Scientist: The target is a protein-tyrosine-phosphatase from Leucobacter.
Target sequence: MSTVDPIRPFRISFVCSGNICRSPMGEVVLRSLAEQAGLGERFVVTSRGTHGYHVGDPADPRTLVALAECGYDGSAHRAAQVSPADIEQHDLLIALDRGHERRLRSLGADPRRLSLLTAFDPERPADPDVFDPYYSDQHSFDEVLAQVERSSAVLLDRLVARMEE
Starting nanobody, the first parent, with each chain numbered sequentially: QVQLVESGGGLVQPGGSLRLSCAASGITFYIHPMGWYRQAPGKQRELVARSFLESLTEYADSVKGRFTISRDNDKSTVYLQMNSLKPEDTAVYYCNILALRRGGGGREDSWGQGTQVTVSS

Here is the predicted structure of the unmutated complex.
Amino acid sequence: MSTVDPIRPFRISFVCSGNICRSPMGEVVLRSLAEQAGLGERFVVTSRGTHGYHVGDPADPRTLVALAECGYDGSAHRAAQVSPADIEQHDLLIALDRGHERRLRSLGADPRRLSLLTAFDPERPADPDVFDPYYSDQHSFDEVLAQVERSSAVLLDRLVARMEE
Amino acid sequence: QVQLVESGGGLVQPGGSLRLSCAASGITFYIHPMGWYRQAPGKQRELVARSFLESLTEYADSVKGRFTISRDNDKSTVYLQMNSLKPEDTAVYYCNILALRRGGGGREDSWGQGTQVTVSS
Repeated sequence: MSTVDPIRPFRISFVCSGNICRSPMGEVVLRSLAEQAGLGERFVVTSRGTHGYHVGDPADPRTLVALAECGYDGSAHRAAQVSPADIEQHDLLIALDRGHERRLRSLGADPRRLSLLTAFDPERPADPDVFDPYYSDQHSFDEVLAQVERSSAVLLDRLVARMEE
Repeated sequence: QVQLVESGGGLVQPGGSLRLSCAASGITFYIHPMGWYRQAPGKQRELVARSFLESLTEYADSVKGRFTISRDNDKSTVYLQMNSLKPEDTAVYYCNILALRRGGGGREDSWGQGTQVTVSS
């Protein structure tokens, strides 16, 4: 019998409202960065919505367009609603805005394992909420993706640094 | 379009120092591996130093301890501080970014025009 257990990956979930616009971007981007860093087996990245309206749906077409323009493939995404079991199973939850953060806390999320995505934004925006582009145009989706990209890069960098501790 | 502009090359005596700079434009700087390669006449281009994220750096064995790569994300610029230069460091130094292809299909290299470094007495 083998005496070596498999590496247990670090589990991260991005959470927004419907899990079709913003949080799928975080999932796809962070997974891609981890793979580029040679750390694909060290992370399990998911995304969830606080609401169930879109469960089973693919990402919003405008999210998929923004992702594809930057070289990502979000086509496998299917929306899922966050559960208390998800909260317990993930090592870190990343909320896209303060409403998502508050909802996750009401579901029992440990604040030490919960952060806003913009806490990692190197541009330090005055508004800590990632804009909801749902009722807007493709330009807004492109801008949200850019924010998600730079924030996810800083997030991953911090996670890598902690792994070395 | 991705554009990379190198500067800081020149002629220096053995033991001297130079600092190379590479400014990137037309791309989201934070999410791409960037680095420096060099090519001496008749040799293949070789990695000198690469930075991906603040915590992930890689150096060729021949430059460890003498060269330091760093990034300034606010200026979209990567630097190579070269100390204790030797004649064998003489080469054209190229800035590189490894970026995701638009529309998918993985990553591709983009290169600057190169800057000459000559270490000679």
The structures here are models, and the effects on binding are predictions made by judging those modelled interfaces, not measurements.
The first step makes two substitutions at once, I31M in CDR1 and L53Y in CDR2. In which direction do they shift affinity for the target?

Colleague: Downward; the pair is predicted to bind less well, so the parent stays as it is. In the parent, binder I31 packs against target L33 and E149, while binder L53 sits against target A153, L156 and D157. M31 keeps both of its neighbors and adds a backbone H-bond to target Q36. Y53 keeps its neighbors too, and gains packing on target L33 and A37 and H-bonds to L33, Q36 and D157. But the whole pose shifts: binder Y30 leaves target P122, F52 leaves Q36, and S55 loses an H-bond to D157. My inference is that the bulkier tyrosine forces some of that rearrangement, though the two substitutions can't be separated. A longer list of contacts doesn't guarantee a better predicted binder.

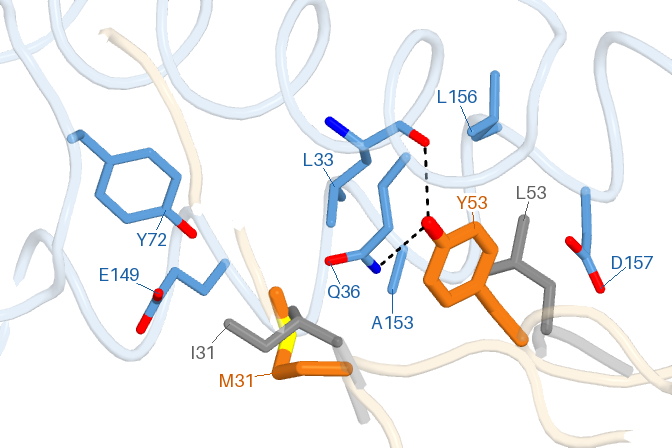
I31M and L53Y near target residues L33, Q36, E149, A153, L156 and D157, with the old side chains in gray, the new ones in orange and the target in blue. The close-ups each come from a single predicted structure, whose polar contacts are dashed; the text goes by what most predictions agree on, which may be fewer bonds.

Scientist: Next is Y30F, in CDR1, which removes only a hydroxyl group. Does it make this binder a weaker binder of the target?

Colleague: Yes, a weaker binder, by prediction, and the parent is kept. Y30 in the parent packs on target P122 and R150. F30 stays on R150 but trades P122 for target A153, and the neighboring binder residue I31 loses its packing on target L33. The ring is still there, so the likely cost is the polar hydroxyl, at a spot beside a charged arginine. That is an inference; the model shows no H-bond from this hydroxyl in the parent.

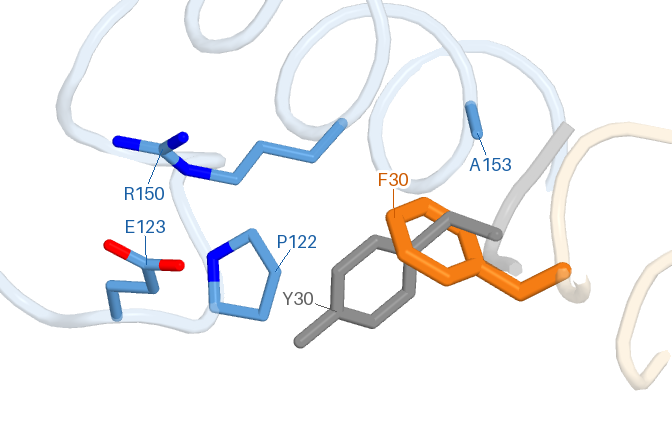
Y30F beside target residues P122, R150 and A153.

Scientist: Then G105P, in CDR3. Does it strengthen the binding of the binder to the target?

Colleague: No, binding is expected to stay about the same, so the parent doesn't change. G105 has no lasting contact with the target, and P105 only grazes target G71. With so little touching before or after, a neutral prediction is unsurprising.

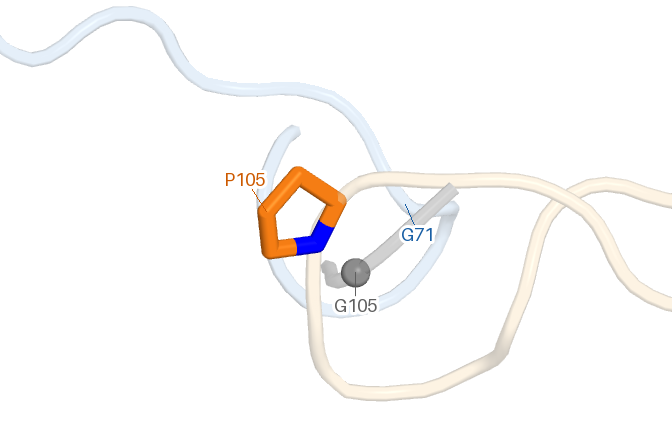
G105P near target residue G71.

Scientist: The next step combines four substitutions: I31L in CDR1, and L98N, G105P and D109E in CDR3. Which way does affinity go?

Colleague: Upward; the set is predicted to bind better, and all four substitutions carry forward into a new parent. The contacts explain little of it. L31 still packs on target E149 but not on L33. N98, like L98 before it, makes only slight contact with target Q36, and positions 105 and 109 have no steady contact in either version. Nearby, binder Y30 moves from target P122 to A153. G105P alone looked neutral, so the gain probably needs something else in the set, but nothing here shows which substitution matters.

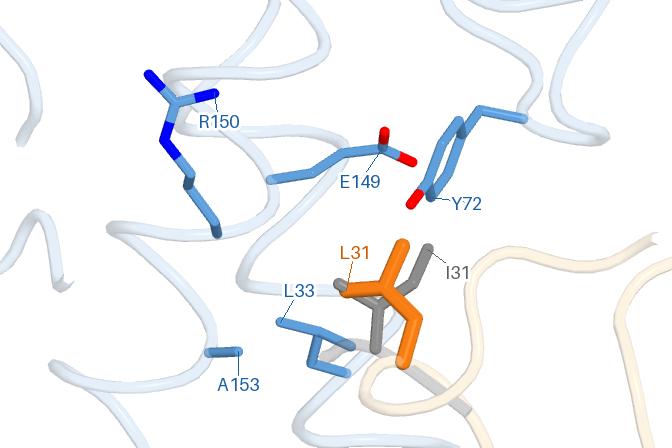
I31L, one of the four substitutions, near target residues L33, E149, R150 and A153.

Scientist: From that parent, S55R in CDR2 swaps a small polar side chain for a long, positively charged one. Is the result a weaker binder of the target?

Colleague: Not weaker; stronger, according to the prediction, and R55 joins the parent. S55 already H-bonds to target D157, through both its backbone and its side chain. R55 keeps the backbone H-bond, forms a salt bridge with D157 and also packs on target A161. Opposite charges attract, so the arginine probably suits this acidic spot better than serine does. Binder P105 also comes to rest on target A68, Y72 and D73 in this model, which may contribute.

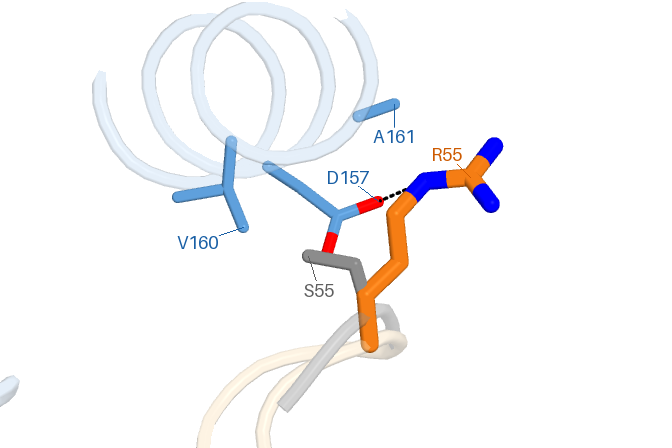
S55R beside target residues D157 and A161.

Scientist: Now two substitutions in CDR2, L53I and L56M, both exchanging one greasy side chain for another. Do they strengthen binding?

Colleague: No, binding is predicted to get much weaker, and the parent stands. L53 packs on target A153, L156 and D157, and L56 on target A37 and V160. With I53 and M56 in place, the model no longer settles on a way of docking, so there are no new contacts to compare. Both replacements are still hydrophobic, which suggests that side-chain shape matters here as well as greasiness. Which of the two does the damage is unknown.

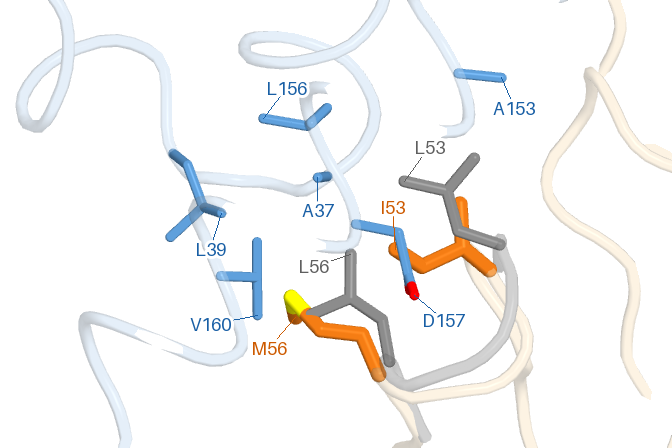
L53I and L56M laid onto the earlier design's pose, near target residues A37, A153, L156, D157 and V160.

Scientist: The next step pairs F52L in CDR2 with P105V in CDR3. In which direction does affinity move?

Colleague: Downward, and by a large margin in the prediction; the parent is unchanged. F52 lies against target L33, Q36 and A37, and P105 against target A68, Y72 and D73. The double variant has no pose that can be trusted. Leucine is smaller than phenylalanine and has no aromatic ring, so it may fill the F52 site poorly, but P105V could be to blame just as well.

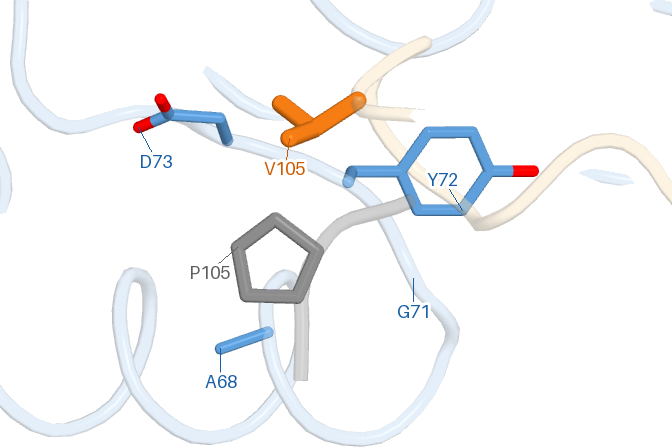
P105V laid onto the earlier design's pose, near target residues A68, Y72 and D73.

Scientist: Next come P33A in CDR1 and E58K in CDR2. Would this pair make a weaker binder of the target?

Colleague: Not weaker; much stronger, as modelled, and both substitutions enter the parent. P33 packs on target Q36. A33 keeps that packing and adds a backbone H-bond to Q36. Binder L31 gains a backbone H-bond to Q36 as well, and the side chain of binder R55 now H-bonds to the backbone of target D157. A plausible reason is that losing proline's rigid ring lets this loop sit closer to Q36. K58 has no steady contact with the target, nor did E58, so its share of the gain can't be read from the model.

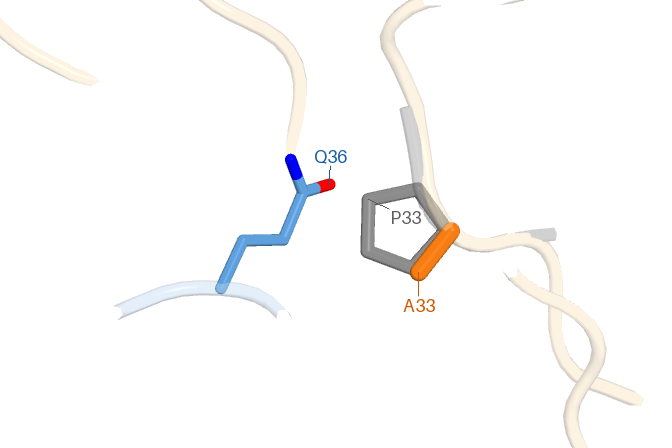
P33A beside target residue Q36.

Scientist: Then L31H in CDR1 together with F52W in CDR2. Does that strengthen the binding?

Colleague: No, it is predicted to weaken binding severely, so the parent remains. L31 packs on target E149 and H-bonds to target Q36 through its backbone; F52 packs on target L33, Q36 and A37. Once both are replaced, the predicted interface falls apart. Tryptophan is aromatic but larger than phenylalanine, and histidine is more polar than leucine. Either change could hurt, and the pair doesn't say which one does.

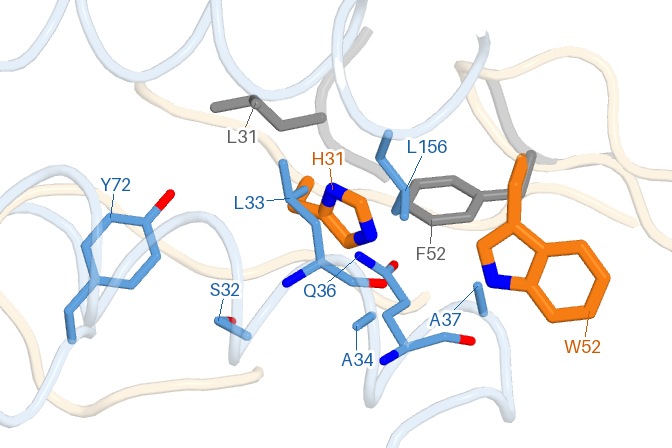
L31H and F52W laid onto the earlier design's pose, near target residues L33, Q36 and A37.

Scientist: A single substitution next: G103Q in CDR3, giving a side chain to a residue that has none. Which direction for affinity?

Colleague: Sharply downward in the prediction, with no change to the parent. G103 shares a backbone-to-backbone H-bond with target E69. Q103 has no lasting contact at all. The losses spread: binder G104 gives up its backbone H-bond with target A68, P105 stops packing on A68, and R55 loses its side-chain H-bond to the backbone of D157. The likely reason is size, with the added side chain getting in the way of a close backbone pairing.

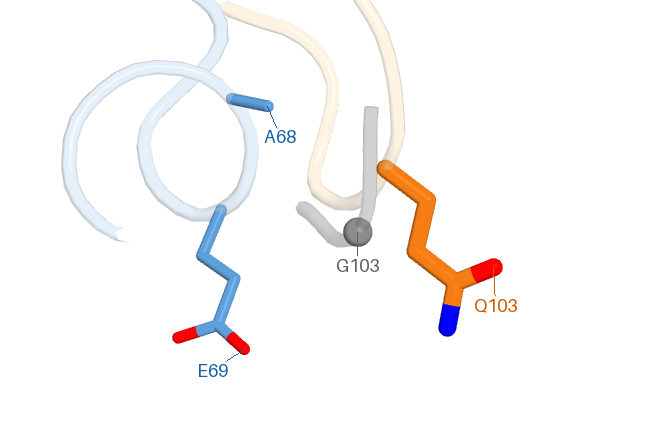
G103Q beside target residues A68 and E69.

Scientist: L53E returns to a CDR2 position already tried, this time with a negative charge. Is it a weaker binder?

Colleague: Yes, a far weaker binder by prediction, and the parent holds. L53 packs on target A153, L156 and D157. E53 touches target A153, V154 and D157 in a different pose, without L156. An acid now sits near the acidic D157, and like charges repel, which probably explains much of the drop. This substitution is made alone, so the predicted loss belongs to it.

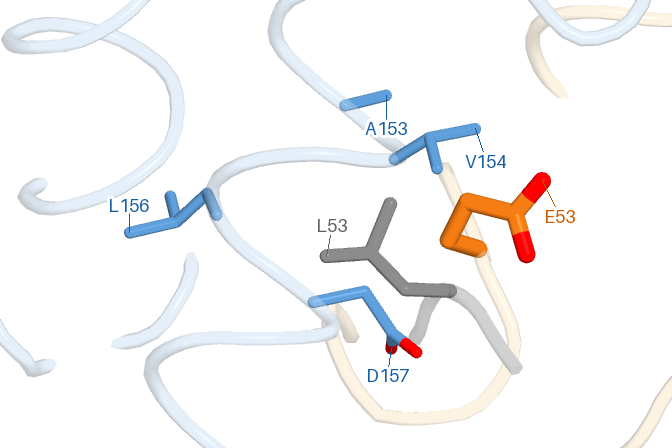
L53E near target residues A153, V154, L156 and D157.

Scientist: The next step has F52I in CDR2 and R102M in CDR3. Do they strengthen binding to the target?

Colleague: No, binding is expected to be far weaker, and the parent is retained. F52 covers target L33, Q36 and A37, whereas R102 makes only marginal contact with target E69 in this parent. The model finds no reliable pose for the double variant. Since F52 has much more contact to lose, I'd suspect the missing aromatic ring first, but R102M isn't cleared.

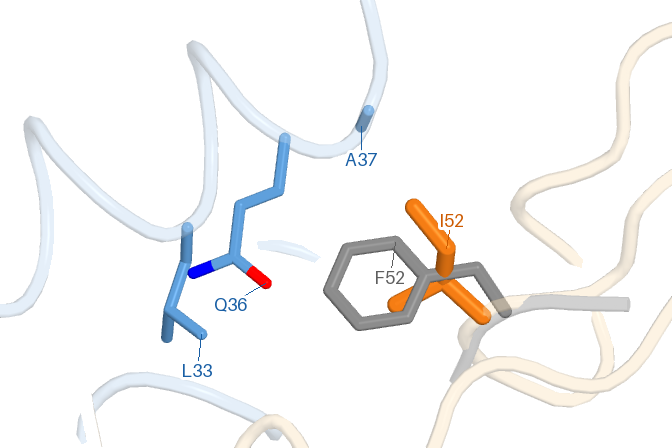
F52I near target residues L33, Q36 and A37.

Scientist: G106R, in CDR3, puts a long charged side chain where there was only glycine. Which way does it shift affinity?

Colleague: Downward, again by a lot in the prediction, so the parent stays. G106 shares a backbone-to-backbone H-bond with target G71. With R106 the modelled complex has no dependable pose. As with G103Q, the simplest inference is bulk: a large side chain is hard to fit where the two backbones meet.

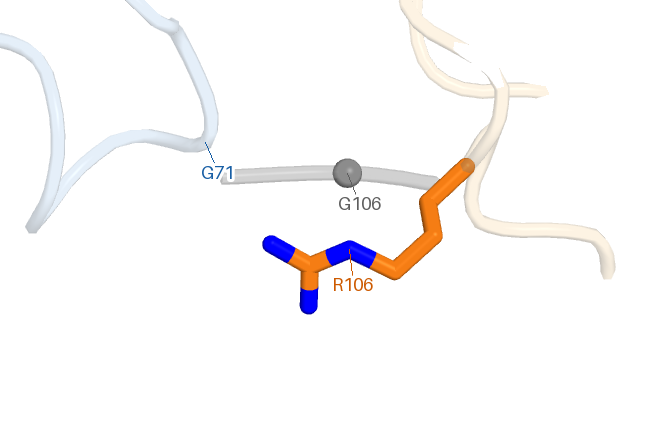
G106R laid onto the earlier design's pose, near target residue G71.

Scientist: R55G strips the side chain from the CDR2 arginine. Does that leave a weaker binder of the target?

Colleague: Yes, much weaker, the prediction says, and R55 stays in the parent. R55 has a salt bridge with target D157, H-bonds to it through both side chain and backbone, and packs on target A161. Glycine can't replace the charge or the packing, and confidence in the docked pose is lost. This agrees with the predicted gain when arginine first replaced serine here.

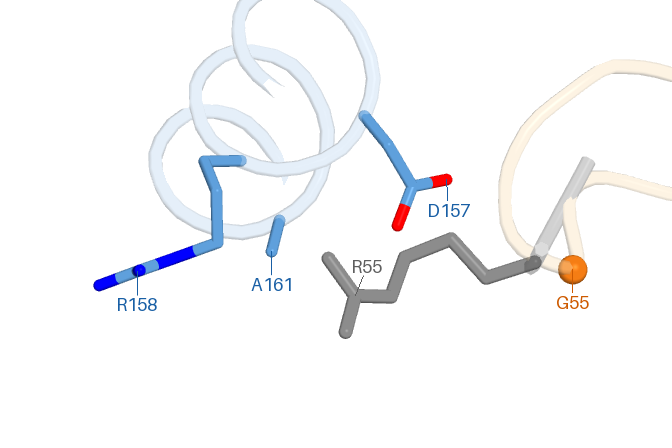
R55G laid onto the earlier design's pose, near target residues D157 and A161.

Scientist: And E54N in CDR2 with R107K in CDR3? Does binding get stronger?

Colleague: No, it is predicted to become far weaker, and the parent is kept. E54 H-bonds to target D157 through its backbone and packs on it; N54 keeps only the H-bond. R107 H-bonds to target S32 and packs on Q36, while K107 holds neither, although it keeps the positive charge. The pose shifts too. Binder R101 gains a salt bridge with target E149, but binder Y30 loses its H-bond to the backbone of R150, and L31 its backbone H-bond to Q36. The new salt bridge evidently doesn't make up for the losses, and the two substitutions can't be told apart.

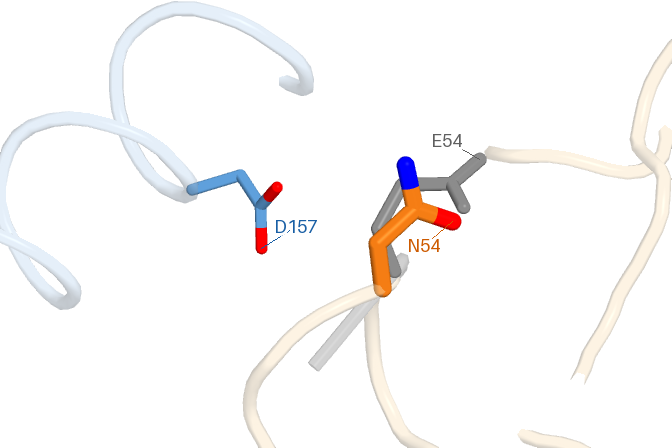
E54N beside target residue D157.

Scientist: So which design comes out best overall?

Colleague: The parent set by P33A and E58K, which is predicted to bind far better than the starting nanobody.
Best design: QVQLVESGGGLVQPGGSLRLSCAASGITFYLHAMGWYRQAPGKQRELVARSFLERLTKYADSVKGRFTISRDNDKSTVYLQMNSLKPEDTAVYYCNINALRRGGPGREESWGQGTQVTVSS

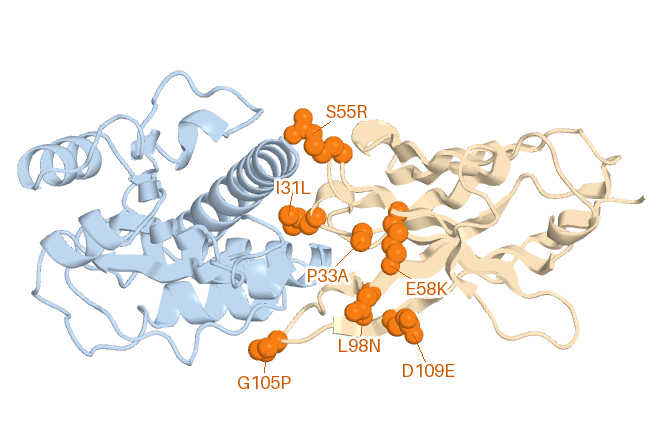
The whole final complex, with the target in pale blue, the binder in pale orange and the side chains that differ from the start as orange spheres.

Scientist: What does this target want from a binder, then?

Colleague: The predictions favor four things. First, a positive charge facing target D157: R55 beats both serine and glycine there, and an acid at position 53 nearby is predicted to be very harmful.

Second, well-fitted hydrophobic side chains in CDR2. Leucine at 53 is preferred to every replacement tried, though only glutamate was tested alone. Phenylalanine at 52 covers target L33, Q36 and A37; leucine, isoleucine and tryptophan all go with large predicted losses, but always alongside another substitution.

Third, a CDR3 that lies close to target E69 through G71. Glycine at 103 and 106 lets the backbones pair, so bulky side chains are best avoided there. Proline at 105 is tolerated.

Fourth, a CDR1 that keeps tyrosine at 30 and fits closely around target Q36. Alanine at 33 looks favorable, with the caution that it arrived with E58K. Leucine at 31 belongs to the best design, but its own effect was never isolated. The same doubt covers E54 and R107: keeping both is the safer choice, without knowing which one matters more.